# Design review: a minibinder against a DUF2917 domain-containing protein

The target is a DUF2917 domain-containing protein from Verrucomicrobiaceae.

Target sequence: MQIFLNRRAVASLDLTGGDRLRLTTADGAAWVTIEGSPDDSILTSSSSLEFAGPGRLVIEALESDMIVQAGSLQKRIHEPLLLVTH

Starting binder sequence: SEKEAVLAWARELEKEIKGLTDLLWPKRNESPEMRRLVEALRDPKVMFKLYLILYKEDPSSVEVSTLEDYFDEFKSLAEEALDYAEENQ

In silico complex, binder last:
């Protein structure tokens, strides 16, 4: 999924329990947080960020118009995943 | 090295930013003015974090005074918020 943000524009995504999301960008910088949290993450082209639900993810473009790629994280489904003991 | 010294200094500033944020964040719901003051802390904090990331990637791309200026802005706003909280208990 692509999120198009003008500079200082804000987008939000509602995450449910079990949702995992990976954010990337090719250019620019974005602020990312979970609504109601004091914690801040910075997204740049040099790294990716991962978030897990539940919660409302908030994204703001800091310096320029930008595109944020948001992809679901999924395990490989062709392997048996759940034979692991805890 | 100069990079290592700057990063050590910046880590101490990050601890102070976190400490003040943790102190002030719970107060944001005490009044509309406290919310405004606490929310104003975000921009200098976020810019400090951004430019520290850029410094780590390429020290020549960021002047250390830029980091100092964002920290000083954060600190000034945090002190204003603390003063307001004390005056309006």
């Amino acid at each position: 999924m692509q999120i198009f943000l003008n500079r200082r524009a804000v987008a939000s995504l509602d995450l449910t329990g079990g949702d995992r999301l990976r954010l990337t960008t090719a250019d620019g910088a974005a602020w990312v947080t979970i609504e109601g949290s004091p914690d801040d993450s910075i997204l740049t082209s040099s790294s990716s960020l991962e978030f897990a639900g539940p919660g409302r993810l908030v994204i703001e473009a800091l310096e320029s118009d930008m595109i944020v790629q948001a992809g679901s994280l999924q395990k490989r489904i062709h392997e048996p995943l759940l034979l692991v003991t805890h | 090295s100069e990079k290592e010294a700057v990063l050590a200094w910046a880590r101490e500033l990050e601890k102070e930013i976190k400490g003040l944020t943790d102190l002030l964040w719970p107060k944001r719901n005490e009044s509309p003015e406290m919310r405004r003051l606490v929310e104003a802390l975000r921009d200098p904090k976020v810019m400090f974090k951004l430019y520290l990331i850029l410094y780590k990637e390429d020290p020549s791309s960021v002047e250390v005074s830029t980091l100092e200026d964002y920290f000083d802005e954060f600190k000034s706003l945090a002190e204003e918020a603390l003063d307001y909280a004390e005056e309006n208990q």

All structures and outcomes described here are computed predictions, assessed at the binding interface, and none has been measured.

## R28E

Arg28, in the binder's first helix, only grazes target Gly36. The mutation to glutamate reverses its charge. Predicted affinity after R28E stands far below that of the starting design, which remains the running best.

The variant cannot be placed on the target with confidence, and so faint a contact does not explain so large a loss. One possibility is that negative charge is unwelcome near a target loop that also carries Asp39 and Asp40.

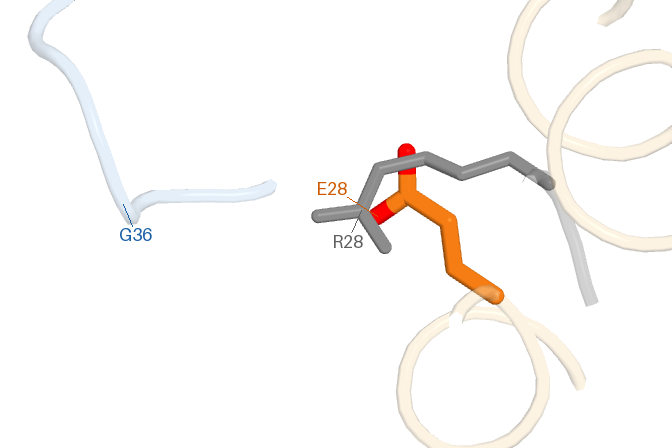
R28E beside target Gly36, with the old side chain in gray, the new one in orange and the target in blue. Only one of the repeated predictions is pictured each time, with dashes for its possible hydrogen bonds; the description keeps to bonds found in a majority of the models.

## L50Y

Binder Leu50, in the second helix, rests against target Ala29, Ile42 and Glu63. Tyrosine brings a larger, aromatic side chain with a hydroxyl at its tip. If L50Y is introduced, binding to the target is predicted to stay about the same, so leucine is kept.

Tyr50 retains those partners, reaches target Leu62 and forms a hydrogen bond to Glu63. The site appears to have room for a ring, but leucine may already supply most of the useful packing.

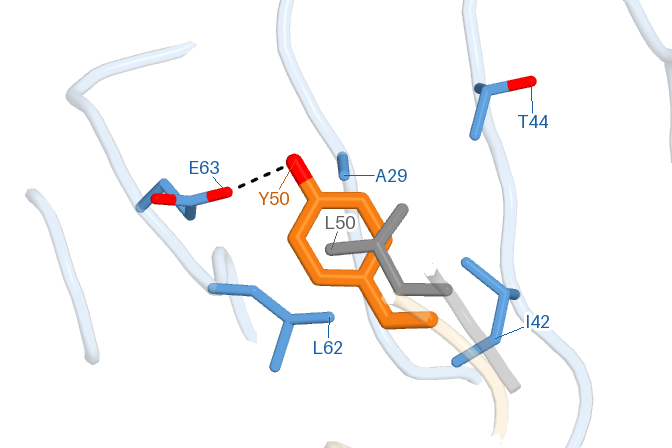
L50Y among target Ala29, Ile42, Thr44, Leu62 and Glu63.

## Y51R

Tyr51, in the binder's second helix, forms a hydrogen bond to target Glu63. Arginine offers that acidic partner a positive charge. Introduced into this binder, Y51R is a large setback for predicted binding and is not carried forward.

No reliable bound arrangement emerges, so there are no new contacts to read. At this stage the binder may depend on the tyrosine to hold it beside Glu63, a job that a flexible arginine might not manage unaided.

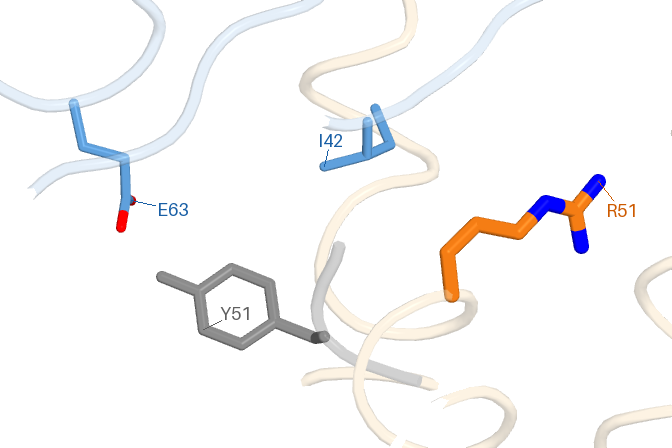
Y51R near target Ile42 and Glu63, with the variant laid onto the earlier design's pose.

## D43L

Binder Asp43, in the second helix, makes a salt bridge with target Arg8. Leucine is similar in shape but nonpolar. With the D43L variant, binding is expected to increase relative to the running best, and the mutation is carried forward.

Leu43 gives up the salt bridge and lies against target Trp31. Its neighbours gain too: binder Arg42 adds a hydrogen bond to the backbone of target Ser37 and a salt bridge with Asp40, while binder Met47 meets target Leu62. Covering the tryptophan ring, together with this closer seating of the helix, is probably worth more than the lost ion pair.

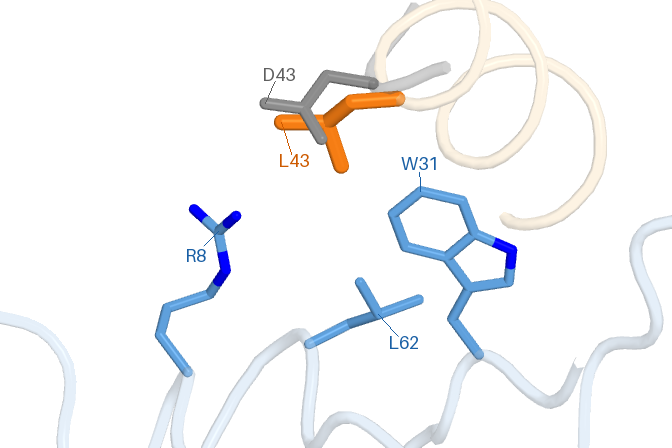
D43L with target Arg8, Trp31 and Leu62.

## L7I

Leu7, early in the binder's first helix, has no lasting contact with the target. With isoleucine in its place, modelled binding stays level, and the running best is unchanged.

Ile7 does not engage the target either, as might be expected of an exchange between isomers away from the interface.

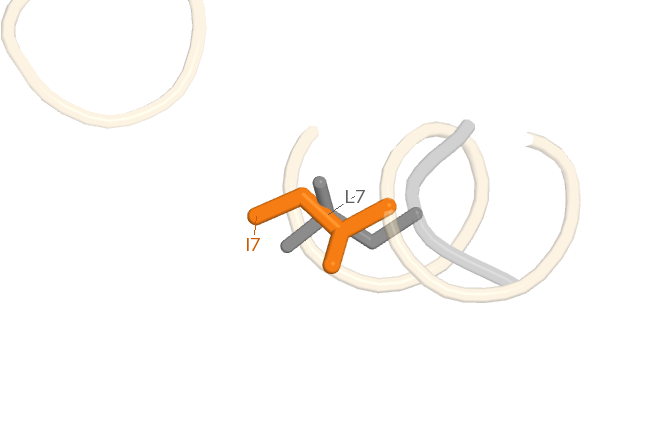
L7I, with no target residue close enough to be drawn.

## L13V

Binder Leu13 also lies in the first helix, clear of the target, and valine shortens it. Predicted affinity after L13V stands level with that of the running best, so Leu13 stays.

Val13 remains out of contact. Elsewhere, binder Lys45 now leans on target Asp40, an adjustment apparently too small to matter.

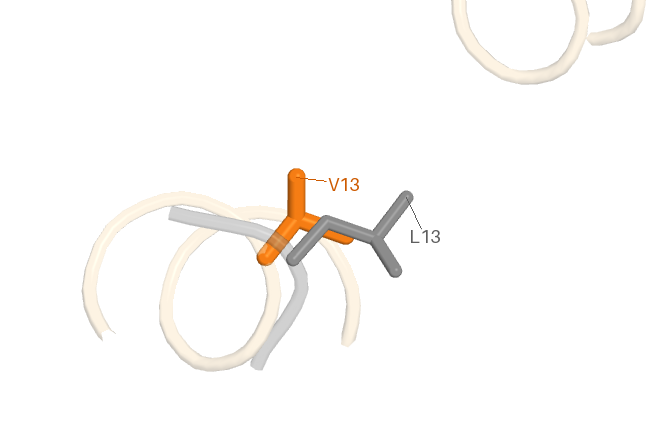
L13V, with no target residue near enough to appear.

## R42L

In the running best, Arg42 of the binder's second helix lies against target Trp31 and Pro38, hydrogen-bonds to the backbone of Ser37 and Asp39, and pairs with the charge of Asp40. If R42L is introduced, binding is predicted to weaken sharply, and arginine is retained.

Leu42 keeps only the contact with Trp31, and a new salt bridge from binder Lys49 to target Asp40 does not make up the difference. Arginine likely suits this spot because its long stem provides packing while its charged tip grips the acidic loop. Leucine can supply only the packing.

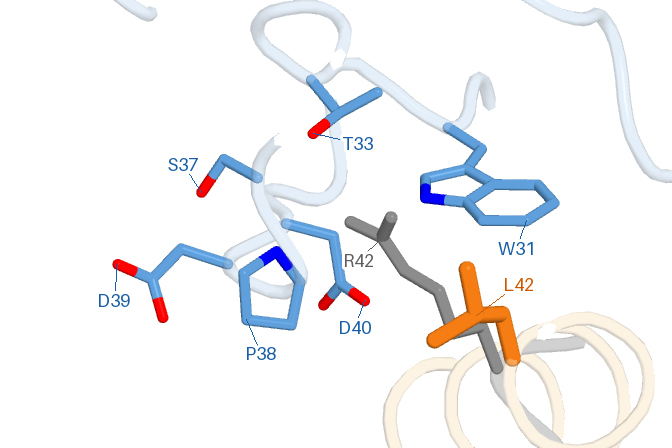
R42L with target Trp31, Thr33 and the loop from Ser37 to Asp40.

## L50R

Binder Leu50 still sits against target Ala29, Ile42 and Glu63, and this variant gives it a long, positively charged side chain. Introduced into the running best, L50R is a major setback for computed binding and is dropped.

The prediction settles on no dependable placement of the binder. Although Glu63 could attract an arginine, the cost of burying a charge against Ala29 and Ile42 plausibly dominates.

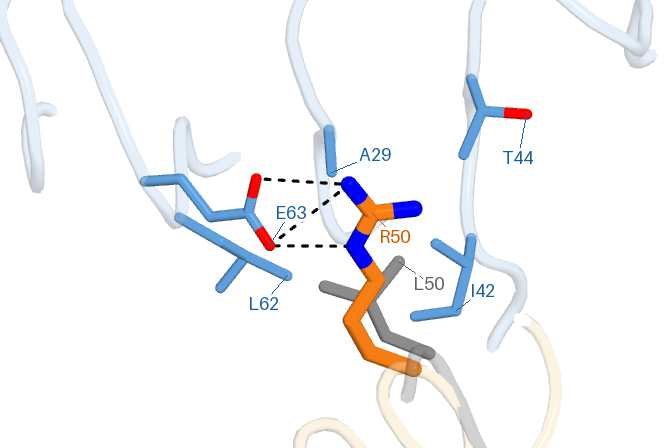
L50R with target Ala29, Ile42, Thr44, Leu62 and Glu63.

## L50E

Here the same binder leucine, in contact with target Ala29, Ile42 and Glu63, becomes a negatively charged glutamate. For the L50E variant, binding is expected to decrease greatly relative to the running best, so Leu50 remains.

The bound arrangement is again uncertain. A carboxylate would face nonpolar side chains and could also repel Glu63. Since tyrosine is tolerated and both charges fare badly, the position seems to need an uncharged, largely hydrophobic residue.

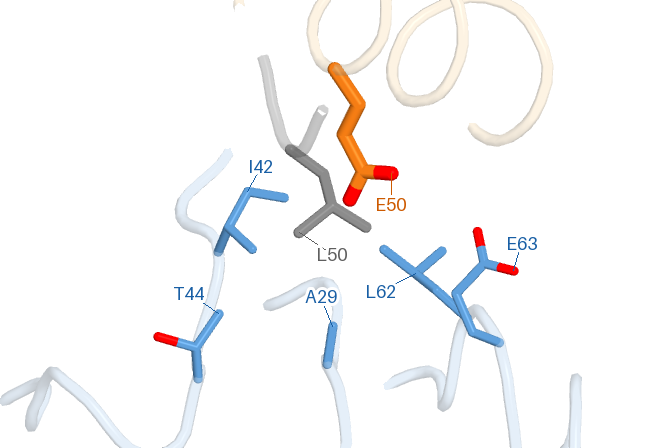
L50E with target Ala29, Ile42, Thr44, Leu62 and Glu63.

## V46L

Val46, in the binder's second helix, nestles among target Trp31, Asp40 and Ile42. Leucine adds a carbon and moves the branch point outward. With V46L in place, predicted binding falls steeply, and valine is kept.

The variant yields no trustworthy model of the complex. Both residues are hydrophobic, so shape is the likely issue: valine may fill a tight space where a longer side chain pushes the helix away.

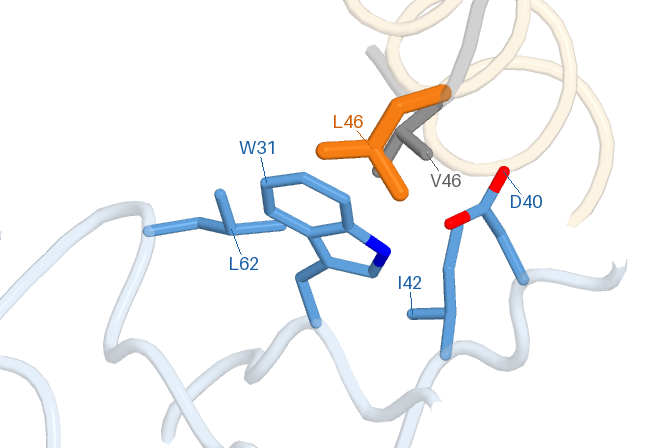
V46L among target Trp31, Asp40, Ile42 and Leu62.

## L54K

Binder Leu54 lies a turn beyond Leu50 in the second helix and makes no consistent contact with the target. Lysine adds reach and a positive charge. Predicted affinity after L54K stands above that of the running best, which now becomes D43L+L54K.

Lys54 forms a salt bridge with target Glu63. The gain probably comes from adding a complementary charge at the rim, where lysine can stay partly in water and no existing contact has to be sacrificed.

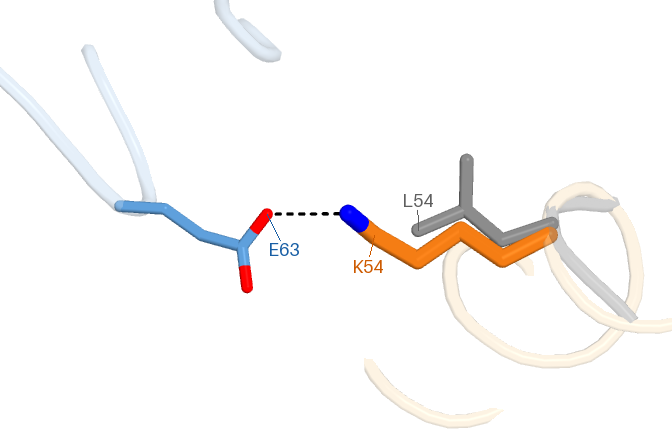
L54K beside target Glu63.

## V46R

Binder Val46 now touches target Leu62 as well as Trp31, Asp40 and Ile42. Arginine is much longer and carries a charge. If V46R is introduced, binding is predicted to weaken, and the mutation is not adopted.

Arg46 keeps Trp31 and Leu62 and forms a salt bridge with target Glu60, but leaves Asp40 and Ile42. Binder Arg42 loses its hold on target Ser37, Pro38 and Asp40, and binder Asp22 comes near the like charge of target Asp39. A new hydrogen bond from binder Trp25 to the backbone of target Gly36 and a salt bridge from binder Lys49 to target Asp40 do not compensate. As with leucine, extra bulk at position 46 seems to disturb the seating of the helix.

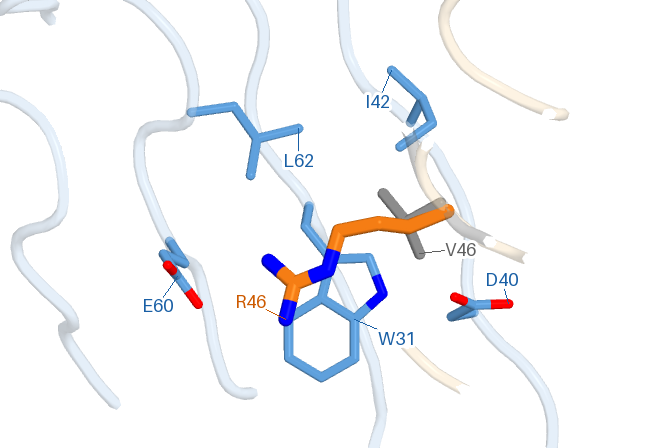
V46R with target Trp31, Asp40, Ile42, Glu60 and Leu62.

## R28D

Binder Arg28, which just brushes target Gly36, is changed to the short, acidic aspartate. R28D is a predicted setback for binding, so the running best keeps its arginine.

Asp28 has no persistent partner on the target, and direct contacts again explain little. Both acidic replacements do worse, which is consistent with a longer-range electrostatic effect, though losing the positive charge cannot be separated from gaining a negative one.

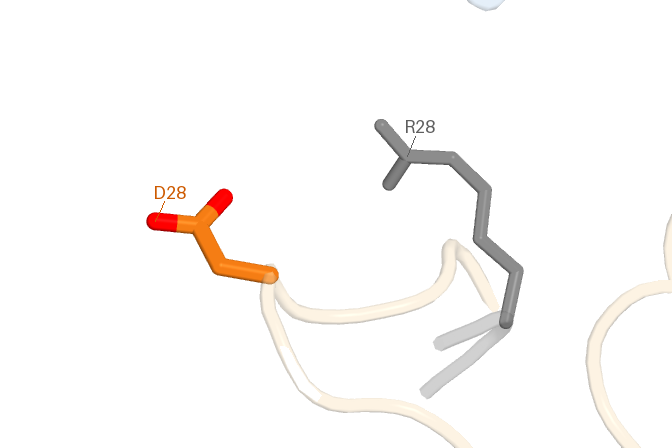
R28D, with the old binder laid onto the new pose and no target residue close enough to be drawn.

## E16L

Glu16, in the binder's first helix, does not engage the target, and leucine removes its charge. With the E16L variant, binding is expected to stay level with the running best, and Glu16 is retained.

Leu16 is equally uninvolved. Binder Arg42 shows a hydrogen bond to the backbone of target Asp39, but this bond comes and goes between models and brings no evident advantage here.

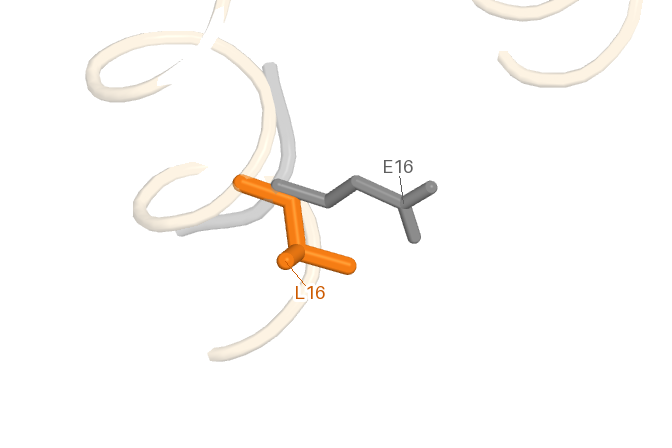
E16L, with no target residue within drawing distance.

## I53T

Ile53, in the binder's second helix, presses against target Ile42. Threonine keeps the branched shape but is smaller and polar. With I53T in place, modelled binding falls a long way, so isoleucine stays.

Thr53 no longer holds any regular contact with the target. Binder Lys49 settles against Ile42 without rescuing the variant, which suggests that hydrophobic cover from position 53 is an important part of the interface.

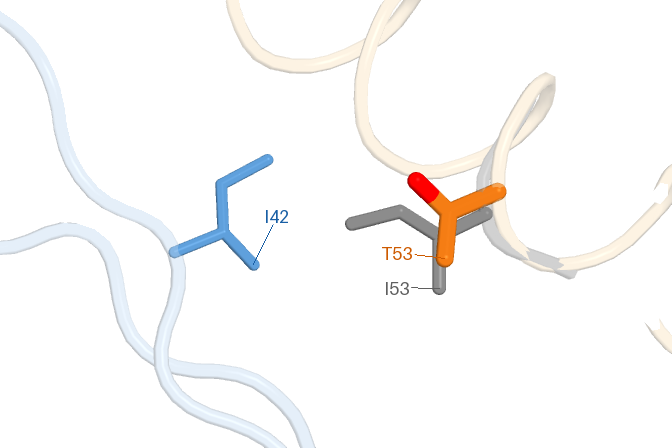
I53T beside target Ile42.

## K49M

Binder Lys49, in the second helix, has only glancing contact with target Asp40 and Ile42 in the running best. Methionine is similarly long and flexible but uncharged. Predicted affinity after K49M stands above that of the running best, and the mutation joins D43L+L54K.

Met49 lies against Ile42, and binder Arg42 gains its hydrogen bond to the backbone of target Asp39. That bond also appears with the neutral E16L, so the likelier cause is the exchange of an underused charge for nonpolar contact with Ile42.

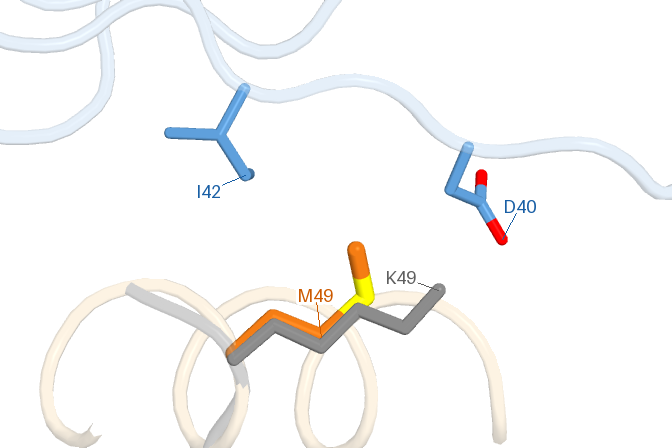
K49M with target Asp40 and Ile42.

## Y51R on D43L+L54K+K49M

Binder Tyr51 still hydrogen-bonds to target Glu63, and arginine now replaces it in a different background. If Y51R is introduced here, binding is predicted to stay about the same, and the running best keeps tyrosine.

Arg51 forms a salt bridge with Glu63. A mutation that is very costly in the starting design is thus tolerated, perhaps because the added contacts now hold the helix in place. No variant isolates which of the intervening mutations makes the difference.

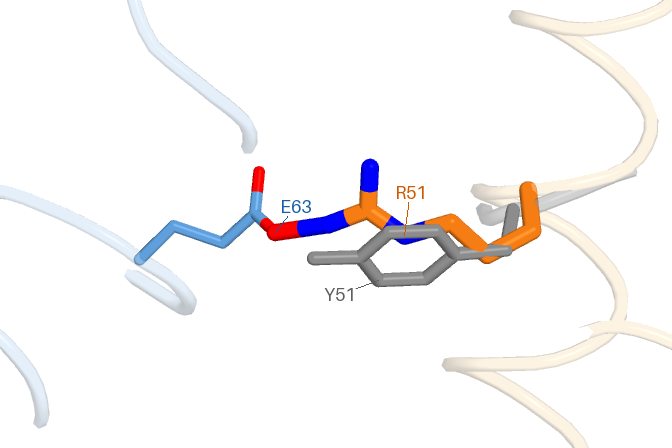
Y51R beside target Glu63.

## The resulting design: D43L+K49M+L54K

The best design overall is D43L+K49M+L54K. Its predicted binding is far better than that of the starting design, and its interface is modelled with confidence.

Final binder sequence: SEKEAVLAWARELEKEIKGLTDLLWPKRNESPEMRRLVEALRLPKVMFMLYLIKYKEDPSSVEVSTLEDYFDEFKSLAEEALDYAEENQ

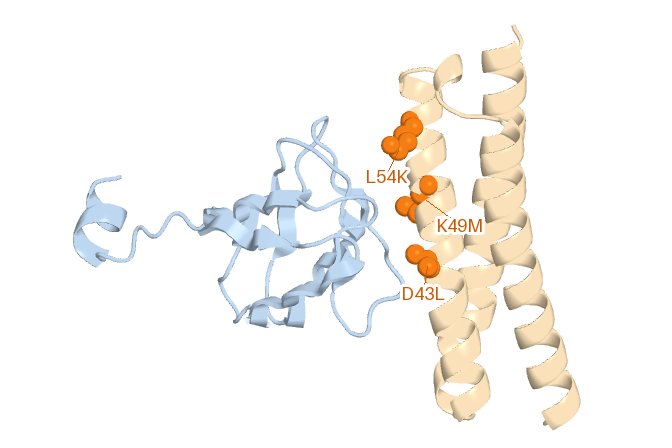
The whole final complex, with the target in pale blue, the binder in pale orange and the side chains that differ from the start as orange spheres.

The predictions favor a binder whose second helix lays a hydrophobic stripe across target Trp31, Ile42, Leu62 and Ala29. Binder Leu43 covers Trp31, Met47 meets Leu62, and Met49 and Ile53 share Ile42. At the centre, binder position 46 does best with compact valine, while position 50 accepts either leucine or tyrosine.

Around that stripe, they favor polar side chains matched to the target's acidic loops. Binder Arg42 and Lys45 engage target Asp40 and the backbone just before it, and binder Lys54 and Tyr51 engage target Glu63. Arginine can stand in at position 51 in the final design, though not in the starting one. Binder Trp25 lies along target Gly36 to Pro38, and binder Glu57 hydrogen-bonds to target Ser46, but their importance is untested, as is that of Lys45 and Met47.

The mutations tried at binder positions 7, 13 and 16 leave predicted binding about the same. The changes to avoid, on these predictions, are a larger side chain at 46, either charge at 50, a small polar residue at 53, an acidic residue at 28 and the loss of arginine's polar grip at 42.